Refining a minibinder against a DUF3299 protein

The target is a DUF3299 domain-containing protein from Alphaproteobacteria, and the sequence used may be just one domain of it. Its binding site spans strands and loops, mixing nonpolar side chains with aspartates and exposed backbone.

Target sequence: MTPHPSRRAFMAFAAATLVPSAMPGRALASPYREITWQDLIPKGVPYGEIIGPGQIDAVNDTWVPEYDDNASKVNTRLDGKPVKLPGYIIPFDVTSDGVTSFMLVPYVGACIHTPPPPPNQLVFVTTEKPWPSESMWDAVWVSGRLSAKSMSTQIADVGYQIAAEKIEVYKWD

Starting binder: EEEILEALEDNPGLAAYFRTMLRLLKRARRYFKERGNELGEKIMEEMIRDFIEYWRKFLEEMKKQ

Here is the predicted structure of the unmutated complex.
Amino acid sequence: MTPHPSRRAFMAFAAATLVPSAMPGRALASPYREITWQDLIPKGVPYGEIIGPGQIDAVNDTWVPEYDDNASKVNTRLDGKPVKLPGYIIPFDVTSDGVTSFMLVPYVGACIHTPPPPPNQLVFVTTEKPWPSESMWDAVWVSGRLSAKSMSTQIADVGYQIAAEKIEVYKWD
Amino acid sequence: EEEILEALEDNPGLAAYFRTMLRLLKRARRYFKERGNELGEKIMEEMIRDFIEYWRKFLEEMKKQ
Repeated sequence: MTPHPSRRAFMAFAAATLVPSAMPGRALASPYREITWQDLIPKGVPYGEIIGPGQIDAVNDTWVPEYDDNASKVNTRLDGKPVKLPGYIIPFDVTSDGVTSFMLVPYVGACIHTPPPPPNQLVFVTTEKPWPSESMWDAVWVSGRLSAKSMSTQIADVGYQIAAEKIEVYKWD
Repeated sequence: EEEILEALEDNPGLAAYFRTMLRLLKRARRYFKERGNELGEKIMEEMIRDFIEYWRKFLEEMKKQ
């Protein structure tokens, strides 16, 4: 018995391989769970807030605010999960081929509270396939396995990392 | 920068967001400069300019409301 016509074409391709365990759900579902910036805050933990002026370096025109203890708490239930998350890019490494690492940051309205993003609202992203420099101004979906492991960078402390498996332009409408 | 922050006096959350994001962009620019990455530094200069221009246009649109 042949399946549905579109599945016949699909089956013909699959018949060139051993397929029994390779077929379930193949064409129909994204492997990535869409998460929000709110999901990166552990359940019952308030949004991290600035509690002091922090360090102001007037010579270098930099400001590192002092956050409360909630700001660096991460949702460990997401650790190791395949996710997709939208945001803007702040490049960390750029070559003529594009960006290979960046910080993913929330947009205005990503959360019901629009304060400055604390560390648990920042994600460090690496990608083997460089993202084109002409697309760095676009918001993007980043899909990959989330690591709830904080790190310090020269730009900011971040609460999460994603090894990107796919990056695509985010359409706001 | 100062014009935008003054326009956001009644919106402290938005002002804090703008200030923090601008500082992150400036830190990224400085880090590229310190590494001698001229391409990255120029890209960050463009992104900072575009970020500020976007906020200026956003605030102008609010005034028309």

The 65-residue binder meets the site mainly through its second and third helices. All structures and binding effects described here are computed, not measured. Each mutant is built from the best design so far, initially the starting binder, and compared with it.

1. Predicted binding strength for the K26R, A28L, D50L mutant is far lower than for the starting design. No reliable placement emerges. Originally, K26 grazes target D61, A28 touches target I155 and D50 hydrogen-bonds to target W137. Leucine may crowd position 28, and it cannot supply the hydrogen bond at 50.

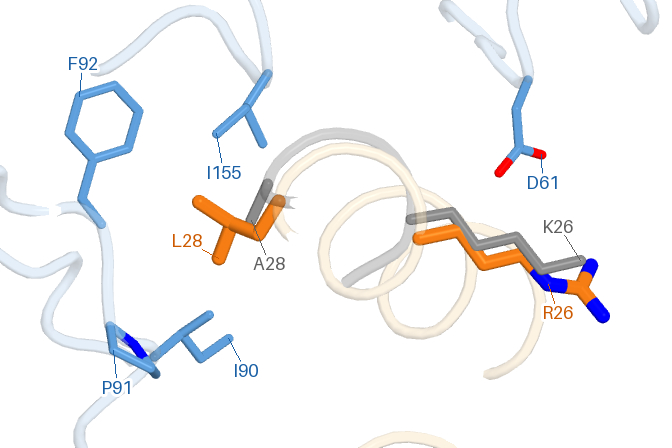
A28L and K26R near target D61, I90 and I155, with old side chains gray, new ones orange and target residues blue. The close-ups each come from a single predicted structure, whose polar contacts are dashed; the text counts only contacts that most of the models share.

2. Against the target, the R23K, R35Y, E46R mutant is predicted to perform worse. K23 still touches target W63 but lacks arginine's salt bridge to target D61. Y35 loses the bonds to target D93 and the F92 backbone, and R46 finds no partner. Giving up both salt bridges is a plausible cost.

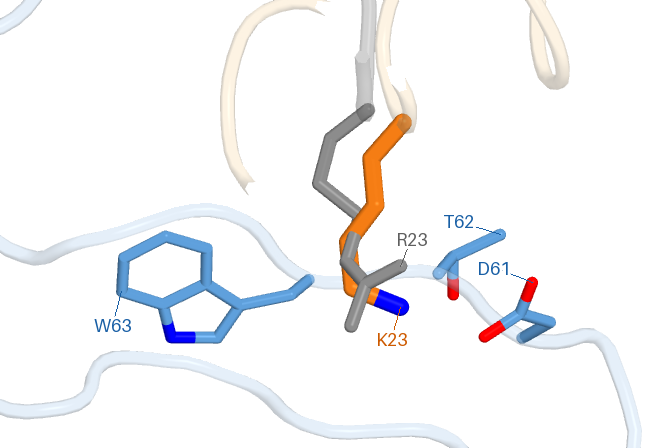
R23K beside target D61, T62 and W63.

3. Modeling suggests that, upon R23H, R27I and A28I, the binder loses much of its affinity. Its position becomes uncertain. Isoleucine cannot reproduce R27's hydrogen bonds to the target backbone at Q154 and I155, and histidine is a poor substitute in R23's salt bridge.

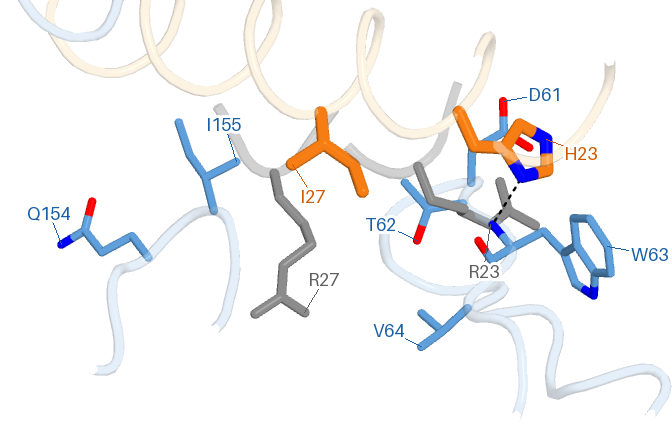
R27I and R23H with target D61, W63, Q154 and I155.

4. Computed affinity following L25F, K26R and N37H decreases sharply, and no dependable complex forms. L25 had rested against target I90, while N37 bonded to the target's V94 backbone. Rings may fit these spots poorly, though K26R, shared with mutant 1, could also contribute.

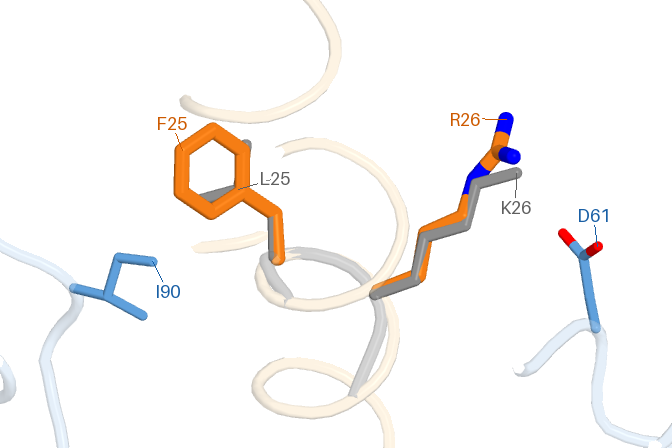
L25F and K26R near target D61 and I90, with the mutant laid onto the earlier pose.

5. Binding of the R30F, F32Q, I43W mutant seems weaker in the model. The binder shifts, and F30 loses arginine's hold on target N60. Q32 trades phenylalanine's broad contact with target P91 through V94 for a backbone hydrogen bond. W43 reaches target V94, V99 and S133, apparently without making up the loss.

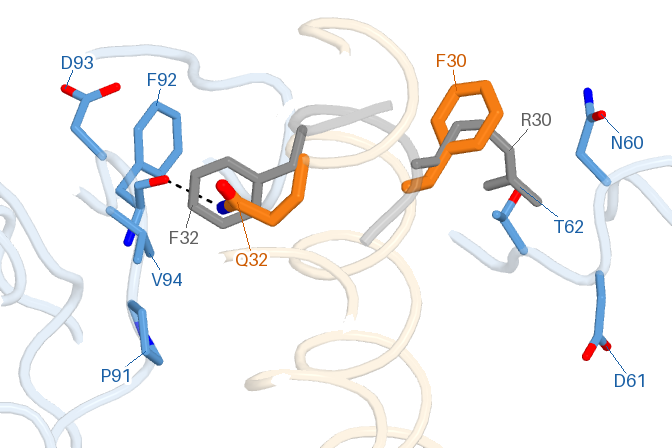
F32Q and R30F with target N60 and P91 through V94.

6. The L24E, K26P, F32Y, G40N mutant performs far worse in the prediction. The binder docks differently, with E24 at target I50 and both Y32 and N40 at target I56. A charge likely suits L24's nonpolar seat among target I90, M103 and I155 badly, and proline can disrupt a helix.

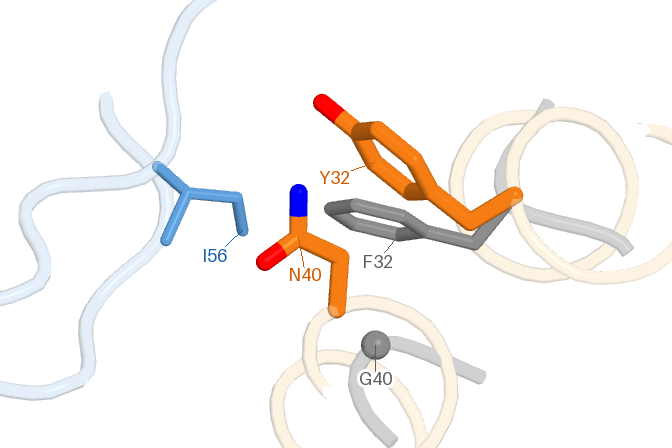
F32Y and G40N near target I56, with the old binder laid onto the new pose.

7. With L14E, L24Y and R27M, modeling suggests a large loss of affinity. The binding arrangement changes: Y24 moves to target I50, E14 leaves target T114, and M27 lacks arginine's backbone bonds. Tyrosine may be too bulky for leucine's seat.

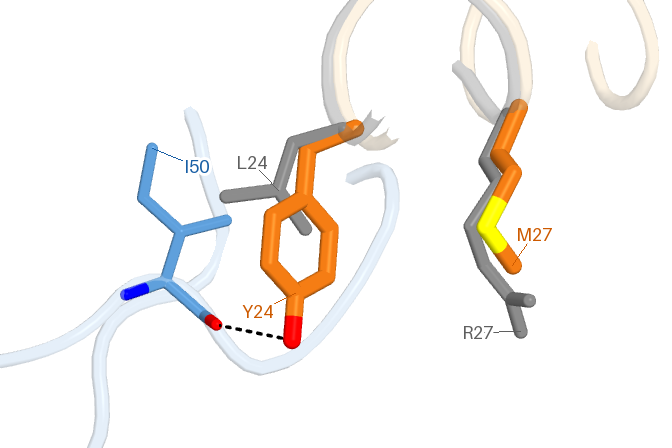
R27M and L24Y with target I50, the old binder laid onto the new pose.

8. Expected affinity after L24Q, K26H and R27K drops steeply, with no trustworthy placement. Glutamine brings a polar group to the nonpolar patch around target I90. Lysine keeps the charge at 27 but lacks arginine's forked hydrogen-bonding tip. Either could matter.

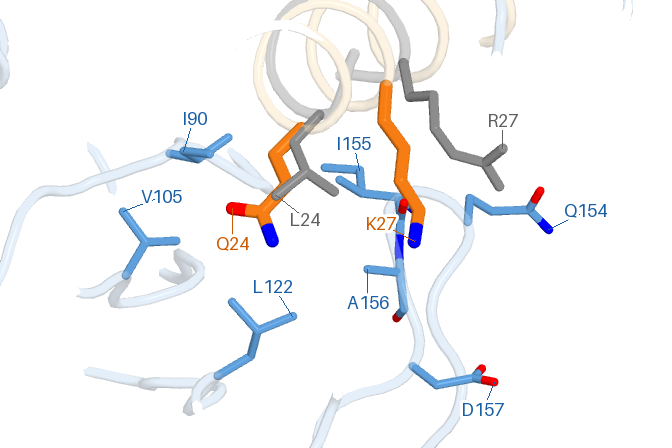
L24Q and R27K near target I90, Q154 and I155, with the mutant laid onto the earlier pose.

9. Predicted binding for the Y17F, T20V, Y31R, F58I mutant is far weaker. The complex is unresolved. F17 lacks the hydroxyl for tyrosine's bond to the target's P106 backbone. T20 had touched target P116 and P117, Y31 had touched target F92 and Q154, and F58 had no lasting contact. No single cause can be identified.

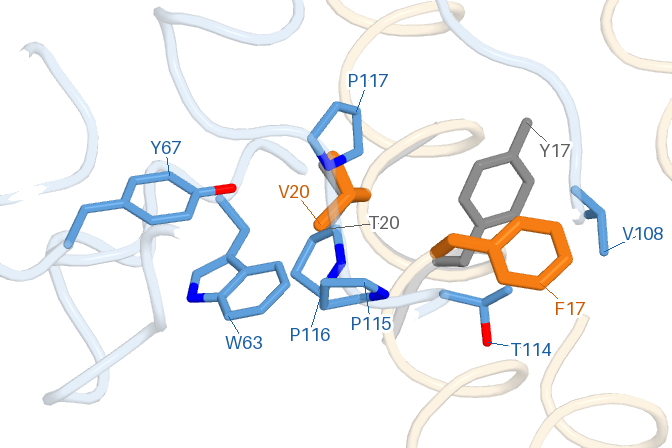
Y17F and T20V near target V108, P116 and P117, with the mutant laid onto the earlier pose.

10. The A16M, M21Q, R23N mutant is computed to perform far worse. It has no well-defined position. The replacements add bulk beside target P116, put an amide where M21 met target V105 and P117, and remove the charge paired with target D61, all possible costs.

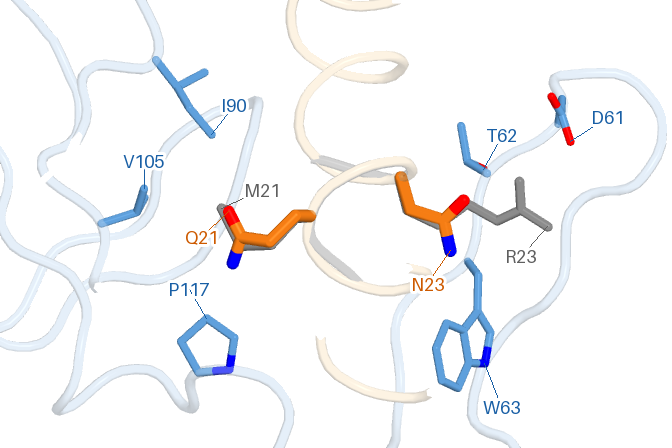
M21Q and R23N near target D61, V105 and P117, with the mutant laid onto the earlier pose.

11. Modeling suggests that, upon Y31R, L39K and M44I, the binder gains affinity. R31 keeps tyrosine's contacts with target F92 and Q154, adding a bond to the F92 backbone and a salt bridge to target D93. K39 still touches target V94 and now bonds to the T95 and S96 backbone, while I44 keeps target P91. Long basic side chains seem to suit this edge, offering both nonpolar stems and polar tips. This mutant becomes the best design so far.

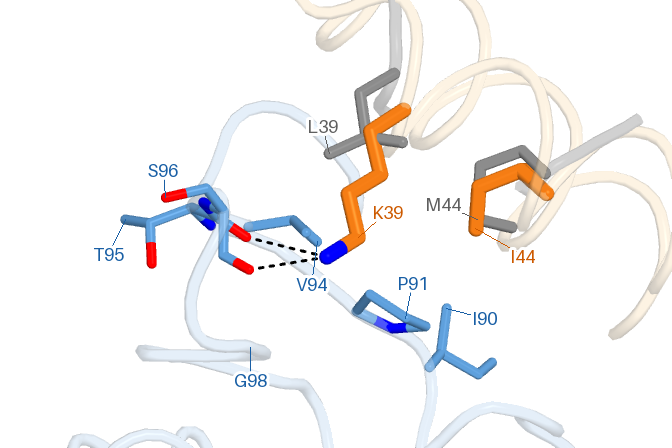
L39K and M44I with target P91, V94, T95 and S96.

12. Modeled affinity following L14V, R23F and F32W decreases greatly, and the docking is unreliable. Before the replacements, L14 touches target I112, R23 lies along target T62, V64 and P65, and F32 covers target P91 through V94. Tryptophan may overfill that last spot.

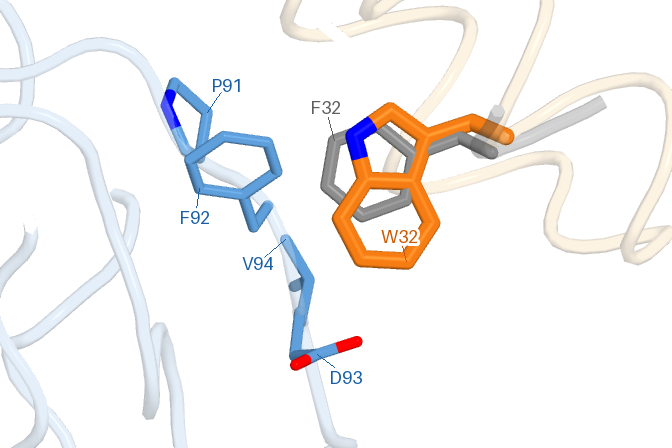
F32W beside target P91, F92, D93 and V94.

13. Binding strength for the E2N, G13T, T20V, F58V mutant is predicted to be higher. T13 reaches target P115. V20, shaped like threonine but nonpolar, extends from target P116 to W63, P65 and P117, a plausible match for these rings. N2 makes no lasting contact, and V58 loses target A110. All are carried forward. Since T20V and Y31R both appeared in mutant 9, its loss probably involves the other replacements or their combination.

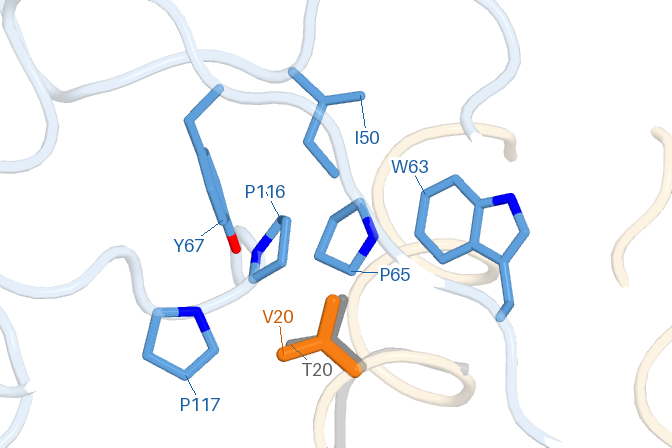
T20V among target W63, P65, P116 and P117.

14. The L24I, R31W, F32L mutant performs worse than the best design so far in the model. I24 adds target L122 to leucine's contacts with I90 and I155. However, W31 forfeits the salt bridge to target D93, and L32 only skims the stretch that phenylalanine covered.

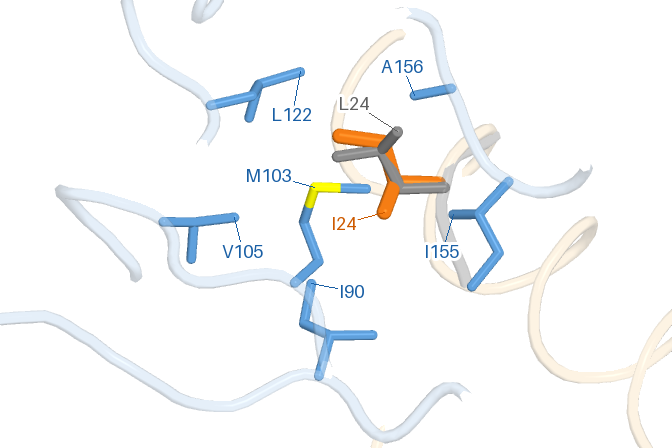
L24I near target I90, L122 and I155.

15. Modeling indicates that N11Y, L24I and W55M give the binder more affinity. Y11 reaches target I112, where asparagine had no partner, and I24 touches target I90, L122, I155 and A156. M55 merely brushes target A110. Wider nonpolar contact may explain the gain, which also points to positions 31 and 32 as the likely trouble in mutant 14. This is now the best design so far.

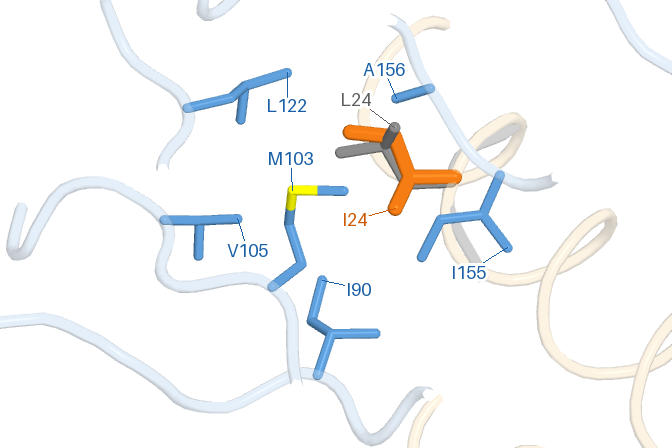
L24I among target I90, L122, I155 and A156.

16. Computed affinity following A16G, R31G, M47R and D50E falls heavily, leaving no credible placement. Glycines can loosen the helix, and they remove the side chains meeting target P116 and D93. R47 introduces charge where methionine lay among target I90, P91, M136 and W137. E50 lengthens a side chain beside target M136.

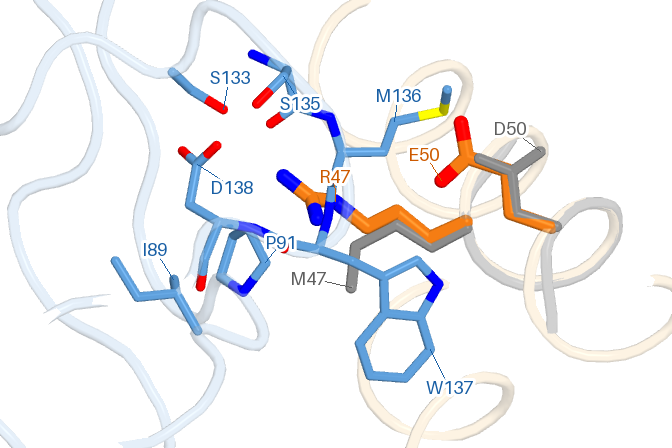
M47R and D50E near target P91, M136 and W137, with the mutant laid onto the earlier pose.

17. Binding for the Y17S, R23W, L25K, R27L mutant seems far weaker by prediction. Its placement is doubtful. Serine is too small to cover target T114 through P117 as Y17 does, and K25 puts charge by target I90 and W137. The arginines' bonds to target D57, T62 and Q154 also go.

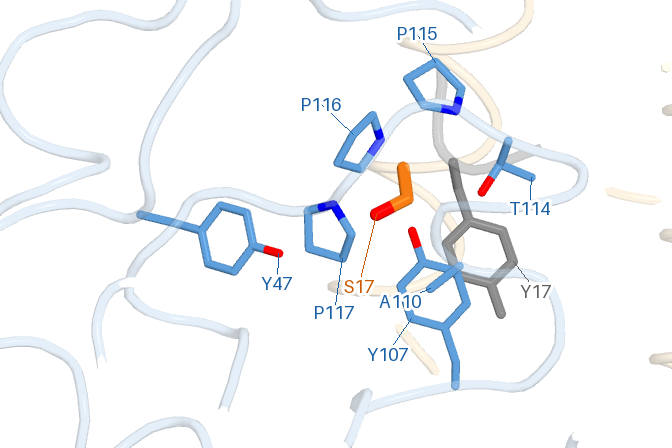
Y17S beside target T114, P115, P116 and P117.

18. The R19K, R23S, K26V mutant is predicted to perform about on par with the best design so far, and is not carried forward. K19 keeps target W63. S23 and V26 still touch target T62, and S23 bonds to the W63 backbone, but the salt bridges to target D57 and D61 vanish. Those charge pairs appear dispensable here, which cautions against blaming position 23 for earlier losses.

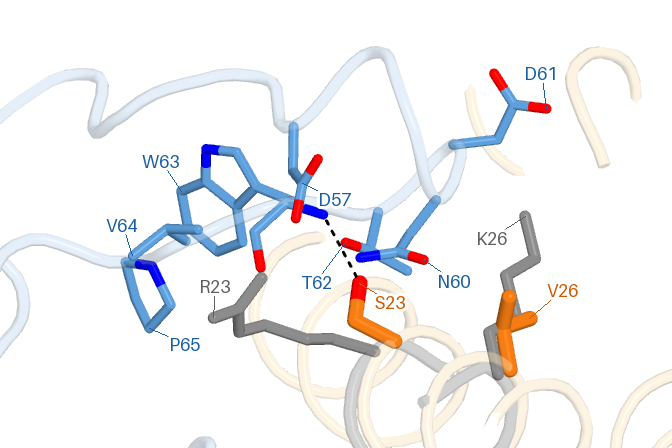
R23S and K26V with target D57, D61, T62 and W63.

19. Modeling suggests that R30K, G40Y and E46A cost the binder much of its affinity. None of the new side chains makes lasting contact. R30's bond to the target's V59 backbone and E46's contact with target M136 disappear, as does N37's bond to target V94. Tyrosine may not fit where glycine sat near V94.

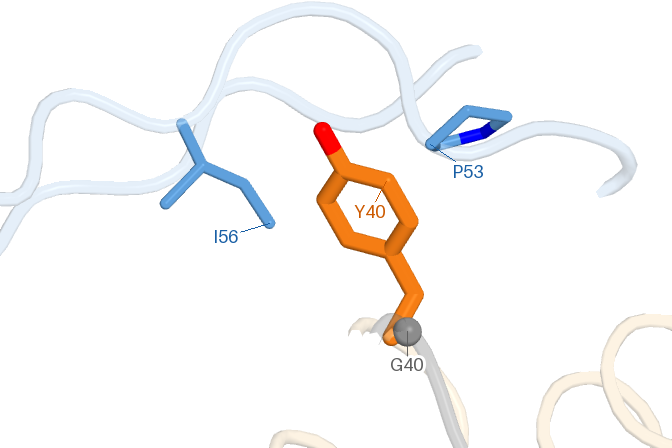
G40Y with target P53 and I56, the old binder laid onto the new pose.

The best design overall is mutant 15, which accumulates the replacements of mutants 11, 13 and 15. It is predicted to bind far better than the start, with a confidently modeled interface.

Final binder: ENEILEALEDYPTLAAYFRVMLRILKRARRRFKERGNEKGEKIIEEMIRDFIEYMRKVLEEMKKQ

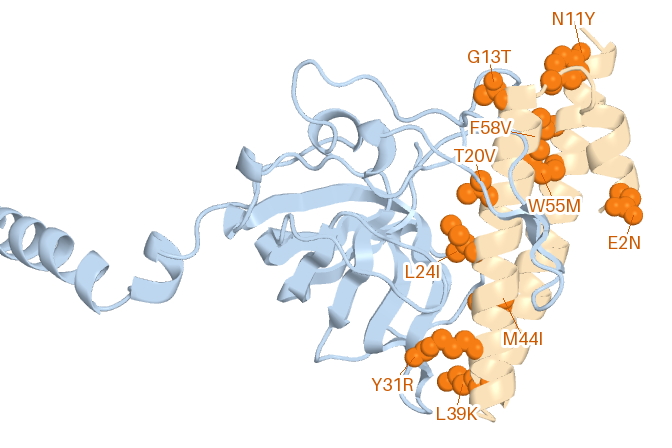
The final complex, with the target pale blue, the binder pale orange and side chains that differ from the start as orange spheres.

Because replacements always came in groups, the lessons for single positions are inferences. The predictions favor a nonpolar center: binder I24, L25 and M47 around target I90, with a small residue at 28 against target I155. They also favor binder V20 and Y17 along the target's proline-rich loop, and Y11 and L14 at target I112.

At the target's P91 to S96 edge, the predictions favor phenylalanine at binder position 32, arginine at 31 for target D93, and N37 and K39 for backbone hydrogen bonds. Binder R27 and R30, which also bond to target backbone, look worth keeping, while 19, 23 and 26 tolerate some change. The models argue against polar or charged residues in the nonpolar center, added bulk at 24, 28 or 40, replacing F32, and proline or new glycines in the second helix.